Client: How can an antibody grip a mostly helical patch where exposed phenylalanine and leucine sit beside an arginine and an aspartate? My target is the haemolysin-type calcium binding-related domain-containing protein from a Pseudomonadota bacterium, possibly just one domain of it.

Target: MSCCIPNKILQLVERNLPLSVGWRSIDQVFFDATVDPAGITVTMTGSDLVISYGTSDQLTIENWTDADYRIEQFHFAWDSSTLTDFQMDGLIAP

Starting antibody Fv: VH: EVQLVESGGGLVKPGGSLKLSCAASGFTYDYPFESWVRQTPEKRLEWVAMIHTLNGGTYYPDSVKGRFTISRDNAKNTLYLQMSSLRSEDTAMYYCARQLQYNAFHYWGQGTLVTVSA VL: DIQMTQSPASQSASLGESVTITCLASQTISSWLAWYQQKPGKSPQLLIYAADKLADGVPSRFSGSGSGTKFSFKISSLQAEDFVSYYCQQDSSVPLTFGGGTKLEIK

This is the structural model for those sequences.
């Protein structure tokens, strides 16, 4: 596997972009059933979004402040729910 | 301490245009979203525009899409609502508001009245 | 679009009583629901966000509960200043939508 999928994450889905675009990003994350969406912590470090979803489990999304780098959907097998990037912004700790 | 102050409301004929302003002061950190919310004479609340302060994305309900434009001047810390093709149903008190935890409207201005009447 | 059905539209009560206001969402909004108070001639003020979290400075006699599609807002031990209007609002998805409001009147 050329890129390690983080612990407790089942799948990362890349944005489907035309071949003429030299940039690719992740637009969906699928967490496994051990991750309760009510138990995550969301913070910003500079322009990066940091999601803590377990004792030592953390996902950093670089350049969250740029619309082209945002992950649009976060799926939780825990309860079959989905958080959008709009909702994720609302979870950022002050 | 924190303050949002709307201005630019008034009486306008149907089909006319008006630009609202919301000056902000006393805020010490960035908010991901800033919005305009209106209240009709029947006291119904309706969200009418939102801007993402970091990436500039804009959002509108179908009732105003294509007629209203939200924008922001970062240097002046001022939010704008450009309204065009105004209709009588756009008559309302217009509030600017800032979202924080869970995208709820944690801060509201005092409002500026827009009356659209022949 | 998510419709919010708020009931009742008006409610009478006496000082010291408790009242409960209900909002129903047309689709699940998980816990992404806020409650606002609006005094006559003033802008709305946030009381509760995330269905059950009190905003800063809000007295503990205000509470919220619910998740999914059915939400309740309760005022325990009503005080004179509480006889004003209340609105629910979903902030789960765009377009953001409000309930029709509840006017609370002193008996």

Consultant: It has to cover greasy surface while leaving charged groups access to water or a polar partner. The structures and every shift in binding are computed, with no measurement to confirm them. Numbering runs sequentially along each chain, not by an antibody scheme.

Client: What does heavy-chain p.His52Tyr do?

Consultant: This CDR-H2 histidine hydrogen-bonds to target Arg70 and Asp89. With tyrosine, predicted affinity falls sharply, and the mutant cannot be placed reliably. The larger ring probably does not fit beside that charged pair.

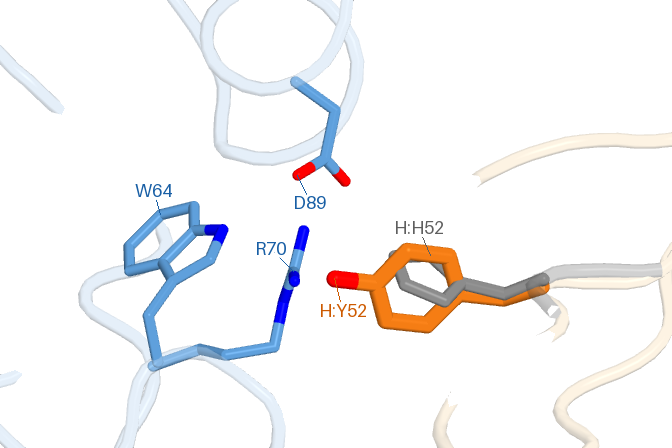
Heavy-chain p.His52Tyr is overlaid on the earlier pose near target Trp64, Arg70 and Asp89, with the old side chain gray, the new one orange and target residues blue. Only one of the repeated predictions is pictured each time, with dashes for its possible hydrogen bonds; only those that persist from model to model count as bonds in the text.

Client: And light-chain p.Ser93Asn?

Consultant: The serine, in CDR-L3, only grazes target Phe86. Predicted affinity is essentially unchanged. Asparagine finds no lasting contact, suggesting that this position contributes little.

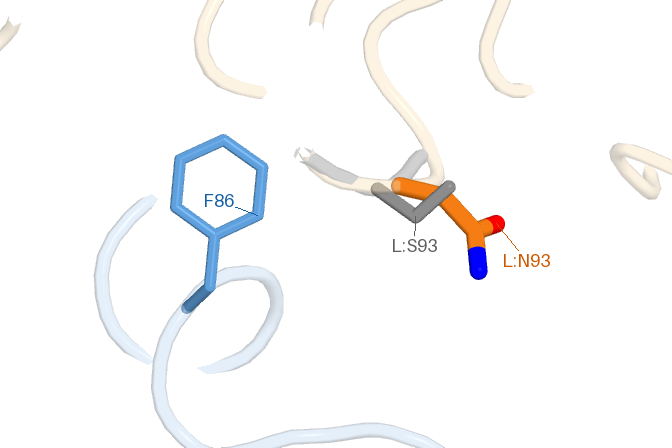
Light-chain p.Ser93Asn is shown near target Phe86.

Client: What about heavy-chain p.Asn103Gly?

Consultant: This CDR-H3 asparagine lies against target Phe86 and hydrogen-bonds to its backbone. The mutant underperforms badly in silico and has no dependable binding pose. Glycine removes the side chain and frees the backbone, so it may cost both an anchor and the loop's shape.

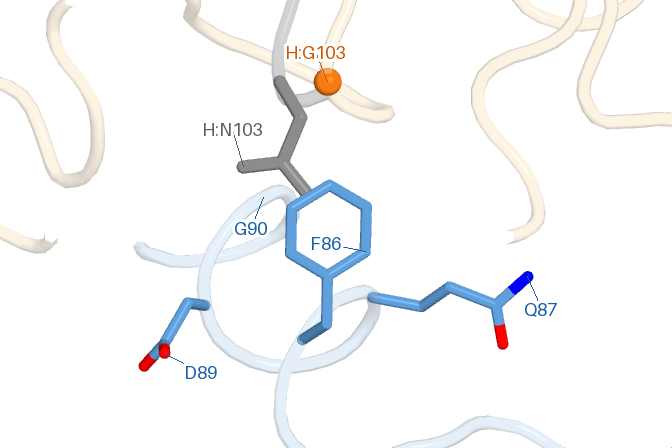
Heavy-chain p.Asn103Gly is shown with target Phe86, Gln87, Asp89 and Gly90.

Client: How does heavy-chain p.Tyr31His fare?

Consultant: The tyrosine, in CDR-H1, has no stable contact with the target. Predicted affinity rises, and this becomes the current lead. Histidine has no stable contact in this model either, but heavy-chain Leu100 now meets target Pro94. The effect may be indirect, through a shift in the loops.

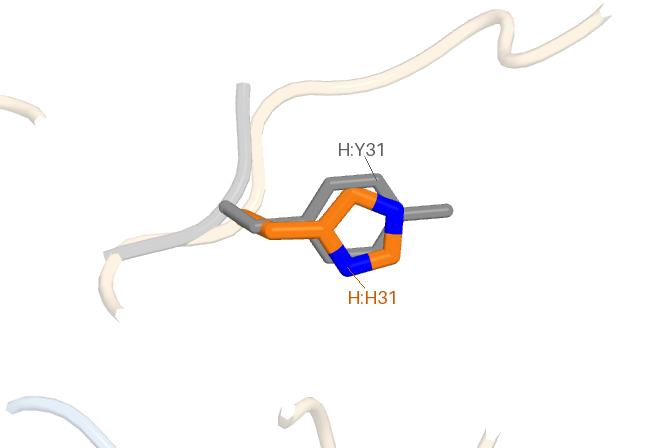
Heavy-chain p.Tyr31His is shown with no target residue near enough to draw.

Client: And its neighbour, heavy-chain p.Pro32Thr?

Consultant: The proline rests on target Asp89. In silico the mutant is level with the current lead, so proline stays. Threonine loses that contact, heavy-chain His52 loses its bond to target Arg70, and heavy-chain Leu100 leaves target Pro94. The contacts do not explain why this costs so little.

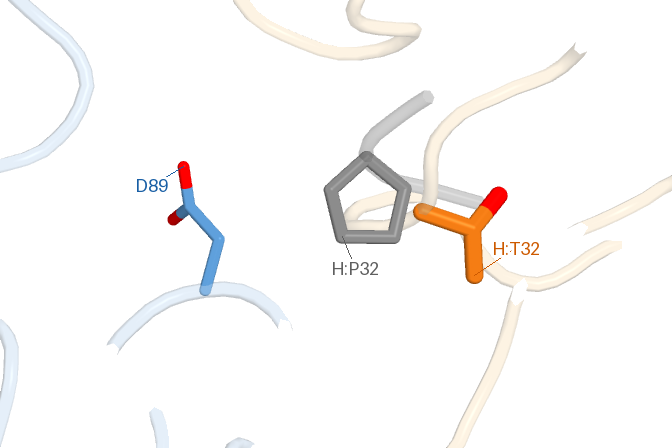
Heavy-chain p.Pro32Thr is shown beside target Asp89.

Client: What happens with heavy-chain p.Met50Glu?

Consultant: This CDR-H2 methionine presses against target Phe86. Predicted affinity falls steeply, and no trustworthy pose emerges. A carboxylate there would probably have to shed water to face a nonpolar ring that offers no compensating charge.

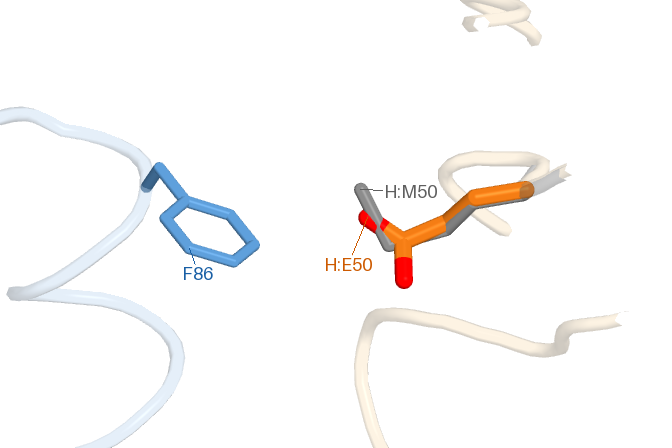
Heavy-chain p.Met50Glu is overlaid on the earlier pose beside target Phe86.

Client: And light-chain p.Val94Pro?

Consultant: In the current lead, this CDR-L3 valine also touches target Phe86. The mutant outperforms that lead in silico and replaces it. Proline contacts the same ring, perhaps with a snugger fit, though the contacts alone do not account for the gain.

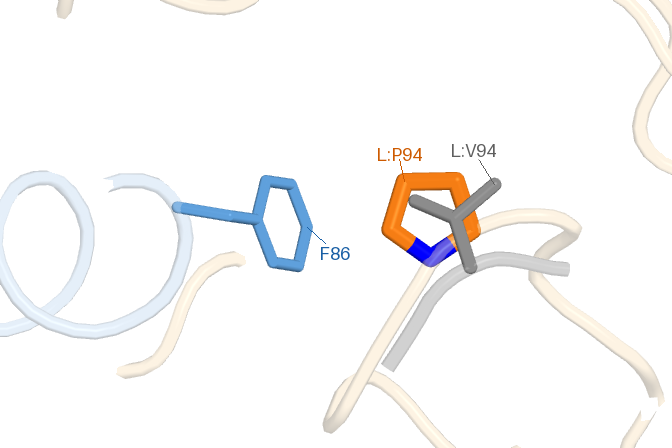
Light-chain p.Val94Pro is shown against target Phe86.

Client: What if heavy-chain p.Tyr29Phe, p.Leu54Gln and p.Tyr102Asn come together?

Consultant: Tyr29 in CDR-H1 touches target Pro94, and Leu54 in CDR-H2 touches target Thr65. Tyr102 in CDR-H3 covers target Leu91 and makes a backbone-to-backbone hydrogen bond with target Gly90. Predicted affinity falls a long way, leaving no credible pose. Replacing two packing residues with polar amides could be responsible, but this mutant cannot separate the three effects.

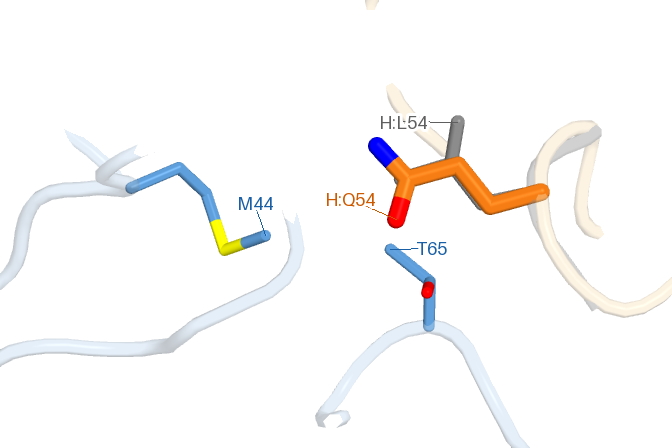
Heavy-chain p.Leu54Gln is overlaid on the earlier pose near target Met44 and Thr65.

Client: And heavy-chain p.Tyr29Phe alone?

Consultant: Again the tyrosine starts against target Pro94. Predicted affinity holds steady, and the current lead stands. Phenylalanine gives up the contact, which seems dispensable. That points to heavy-chain position 54, 102 or both as the likely trouble in the triple mutant.

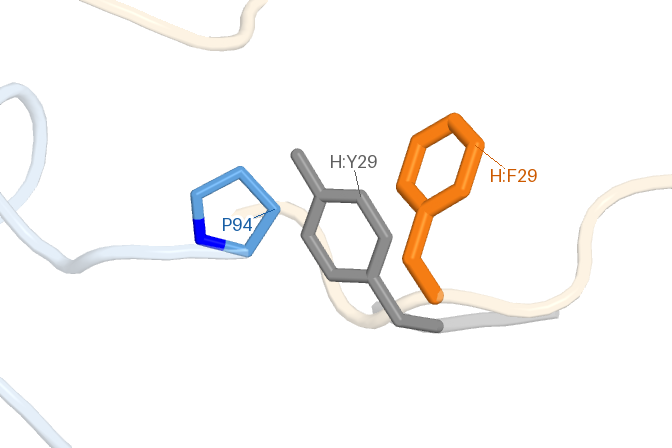
Heavy-chain p.Tyr29Phe is shown near target Pro94.

Client: How about heavy-chain p.Tyr29Phe with heavy-chain p.Phe33Tyr and p.Gln101Leu?

Consultant: Besides that Tyr29 contact, Phe33 in CDR-H1 lies against target Phe86 and Asp89, while Gln101 in CDR-H3 brushes target Gly90 and Pro94. Predicted affinity rises, and all three mutations enter the current lead. Tyr33 keeps the packing and adds a hydrogen bond to target Asp89, Leu101 settles on target Pro94, and Phe29 has no steady contact. The new hydroxyl, the greasier leucine or both may supply the gain.

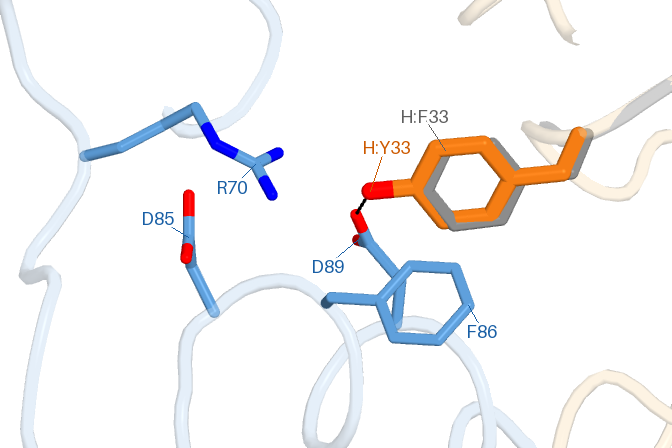
Heavy-chain p.Phe33Tyr is shown with target Arg70, Asp85, Phe86 and Asp89.

Client: What of heavy-chain p.Tyr102Phe with light-chain p.Asp91Tyr and p.Leu96Ser?

Consultant: Heavy-chain Tyr102 holds target Gly90 and Leu91. In CDR-L3, Asp91 skims target Phe86 and Leu96 sits against it. This mutant underperforms by a wide margin in silico. Phe102 keeps both contacts, Tyr91 still only skims the ring, and light-chain Ser92 gains a backbone hydrogen bond to target Gln87, but Ser96 loses touch. Lost nonpolar cover on target Phe86 is a plausible cause, though it is not isolated.

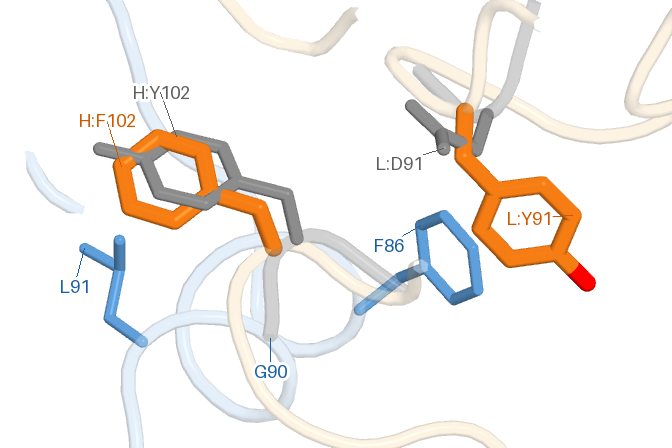
Heavy-chain p.Tyr102Phe and light-chain p.Asp91Tyr are shown with target Phe86, Gly90 and Leu91.

Client: And heavy-chain p.Tyr33Ile?

Consultant: The tyrosine contacts target Phe86 and Asp89, hydrogen-bonding to the latter. Predicted affinity falls. Isoleucine reaches both but cannot form that bond, which suggests that the hydroxyl, the aromatic ring or both matter here.

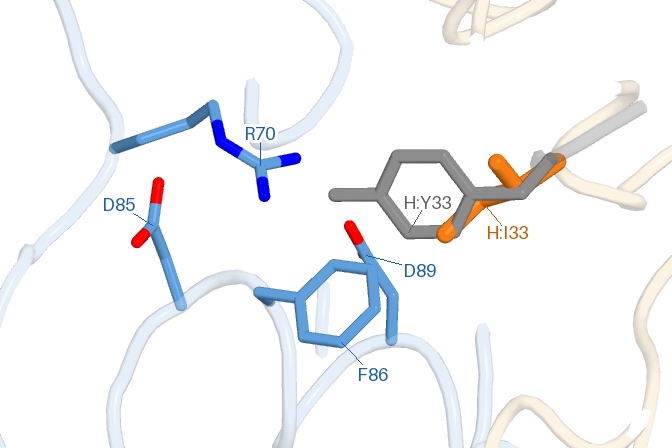
Heavy-chain p.Tyr33Ile is shown with target Arg70, Asp85, Phe86 and Asp89.

Client: What does heavy-chain p.Leu100Thr change?

Consultant: This CDR-H3 leucine leans on target Pro94. The mutant roughly matches the current lead in silico and is not kept. Threonine loses the contact, and heavy-chain Asn103 loses a hydrogen bond to the backbone of target Gly90. Apparently neither is essential.

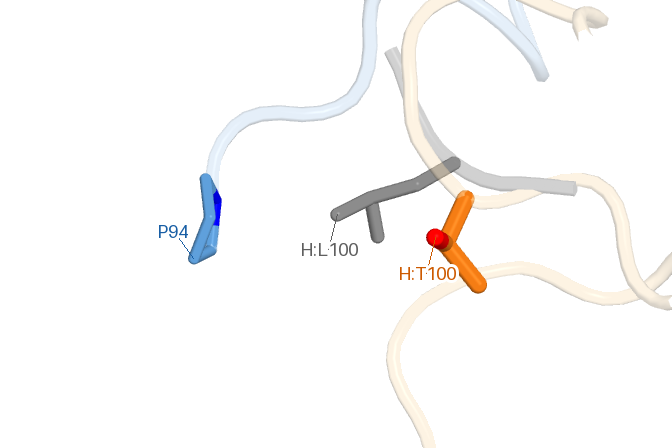
Heavy-chain p.Leu100Thr is shown near target Pro94.

Client: And light-chain p.Pro94Ile?

Consultant: The proline lies against target Phe86. Predicted affinity hardly moves, so proline remains. Isoleucine keeps the contact, suggesting that nonpolar fit matters more here than proline's rigid backbone.

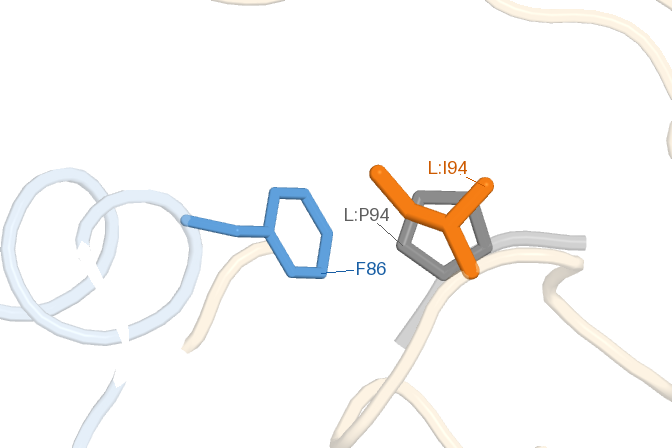
Light-chain p.Pro94Ile is shown against target Phe86.

Client: How does heavy-chain p.His52Asp do?

Consultant: The histidine still hydrogen-bonds to target Arg70 and Asp89. In silico it is about a tie, and histidine stays. Aspartate forms a salt bridge with target Arg70 but sits near the negative Asp89, so attraction and repulsion may cancel. Unlike tyrosine, it seems small enough to fit.

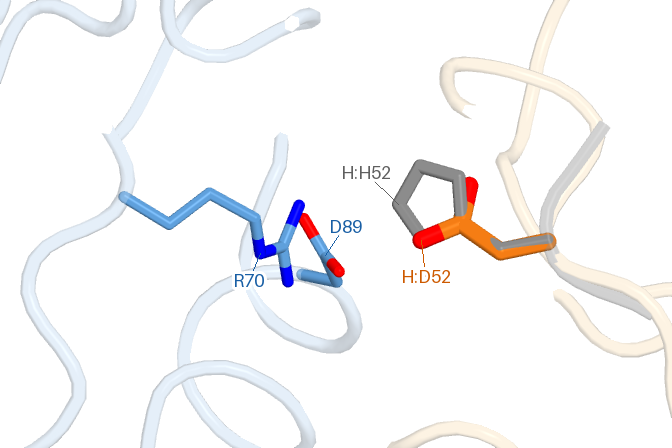
Heavy-chain p.His52Asp is shown with target Arg70 and Asp89.

Client: What about heavy-chain p.Asn55Tyr with light-chain p.Ser92Tyr and p.Pro94Phe?

Consultant: Asn55 in CDR-H2 touches target Ala67, light-chain Ser92 hydrogen-bonds to target Gln87, and light-chain Pro94 meets target Phe86. The combination underperforms in silico. Tyr55 reaches target Ala67 and Arg70, Tyr92 bonds to target Gln87 through its own backbone, and Phe94 stays on target Phe86. Three added rings may crowd the interface, but the contacts identify no culprit.

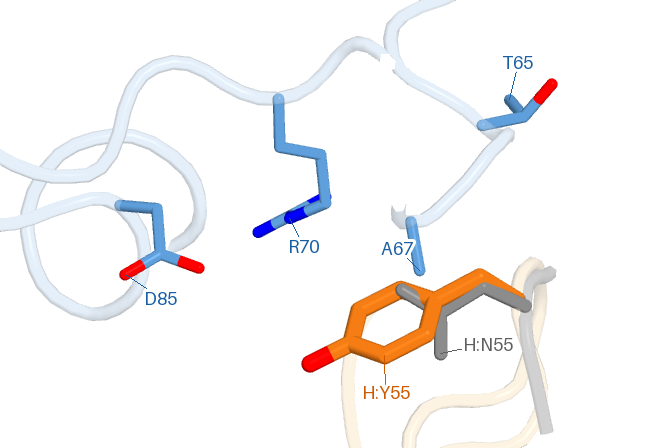
Heavy-chain p.Asn55Tyr is shown with target Thr65, Ala67, Arg70 and Asp85.

Client: And light-chain p.Ser92Lys?

Consultant: The serine has that hydrogen bond to target Gln87. Predicted affinity stays about where it is, and serine is retained. Lysine only brushes target Phe86 and Gln87, so the bond seems to add little, perhaps because water can replace it.

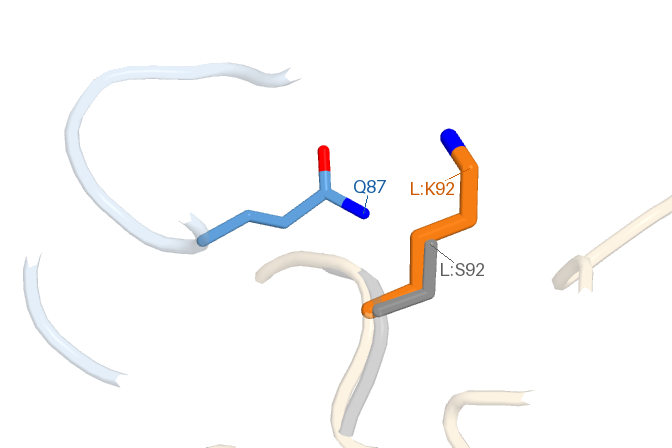
Light-chain p.Ser92Lys is shown near target Gln87.

Client: What happens with heavy-chain p.Asn55Leu?

Consultant: The asparagine rests on target Ala67. The mutant is on a par with the current lead in silico and is not adopted. Leucine spreads across target Thr65, Asp66, Ala67 and Arg70, while heavy-chain His52 loses its bond to Arg70. The gain and loss may offset each other.

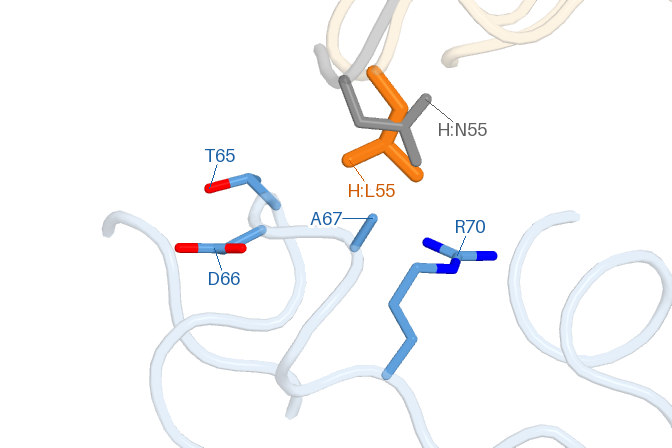
Heavy-chain p.Asn55Leu is shown with target Thr65, Asp66, Ala67 and Arg70.

Client: Which design comes out best overall?

Consultant: The one carrying heavy-chain p.Tyr29Phe, p.Tyr31His, p.Phe33Tyr and p.Gln101Leu with light-chain p.Val94Pro. It far outperforms the start in silico, and its interface is predicted with moderate confidence. In this model, heavy-chain His31 also hydrogen-bonds to the backbone of target Asp89.

Its sequence: VH: EVQLVESGGGLVKPGGSLKLSCAASGFTFDHPYESWVRQTPEKRLEWVAMIHTLNGGTYYPDSVKGRFTISRDNAKNTLYLQMSSLRSEDTAMYYCARQLLYNAFHYWGQGTLVTVSA VL: DIQMTQSPASQSASLGESVTITCLASQTISSWLAWYQQKPGKSPQLLIYAADKLADGVPSRFSGSGSGTKFSFKISSLQAEDFVSYYCQQDSSPPLTFGGGTKLEIK

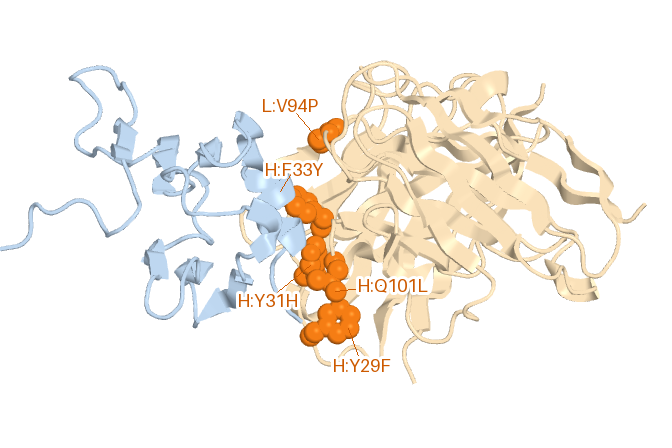
The whole final complex is shown with the target pale blue, the binder pale orange and side chains that differ from the start as orange spheres.

Client: So what does this target want from a binder?

Consultant: The predictions favor a largely nonpolar cradle for target Phe86, built from heavy-chain Tyr33 and Met50, light-chain Leu96, and proline or isoleucine at light-chain 94. Beside it they favor polar partners: the heavy-chain Tyr33 hydroxyl for target Asp89, and a compact histidine or aspartate at heavy-chain 52 for target Arg70. Histidine is preferred to tyrosine at heavy-chain 31.

Heavy-chain Asn103 and the backbone of Tyr102 hold the target's main chain. The rings of heavy-chain Tyr102 and light-chain Trp32 cover target Leu91, and heavy-chain Leu101 covers target Pro94. Heavy-chain 29, 32, 55 and 100 and light-chain 92 and 93 tolerate the single mutations tried.

The predictions argue against glutamate at heavy-chain 50, tyrosine at 52, isoleucine at 33 and glycine at 103. Less certainly, because those mutations come in groups, they also discourage making packing residues polar or adding several bulky rings at once.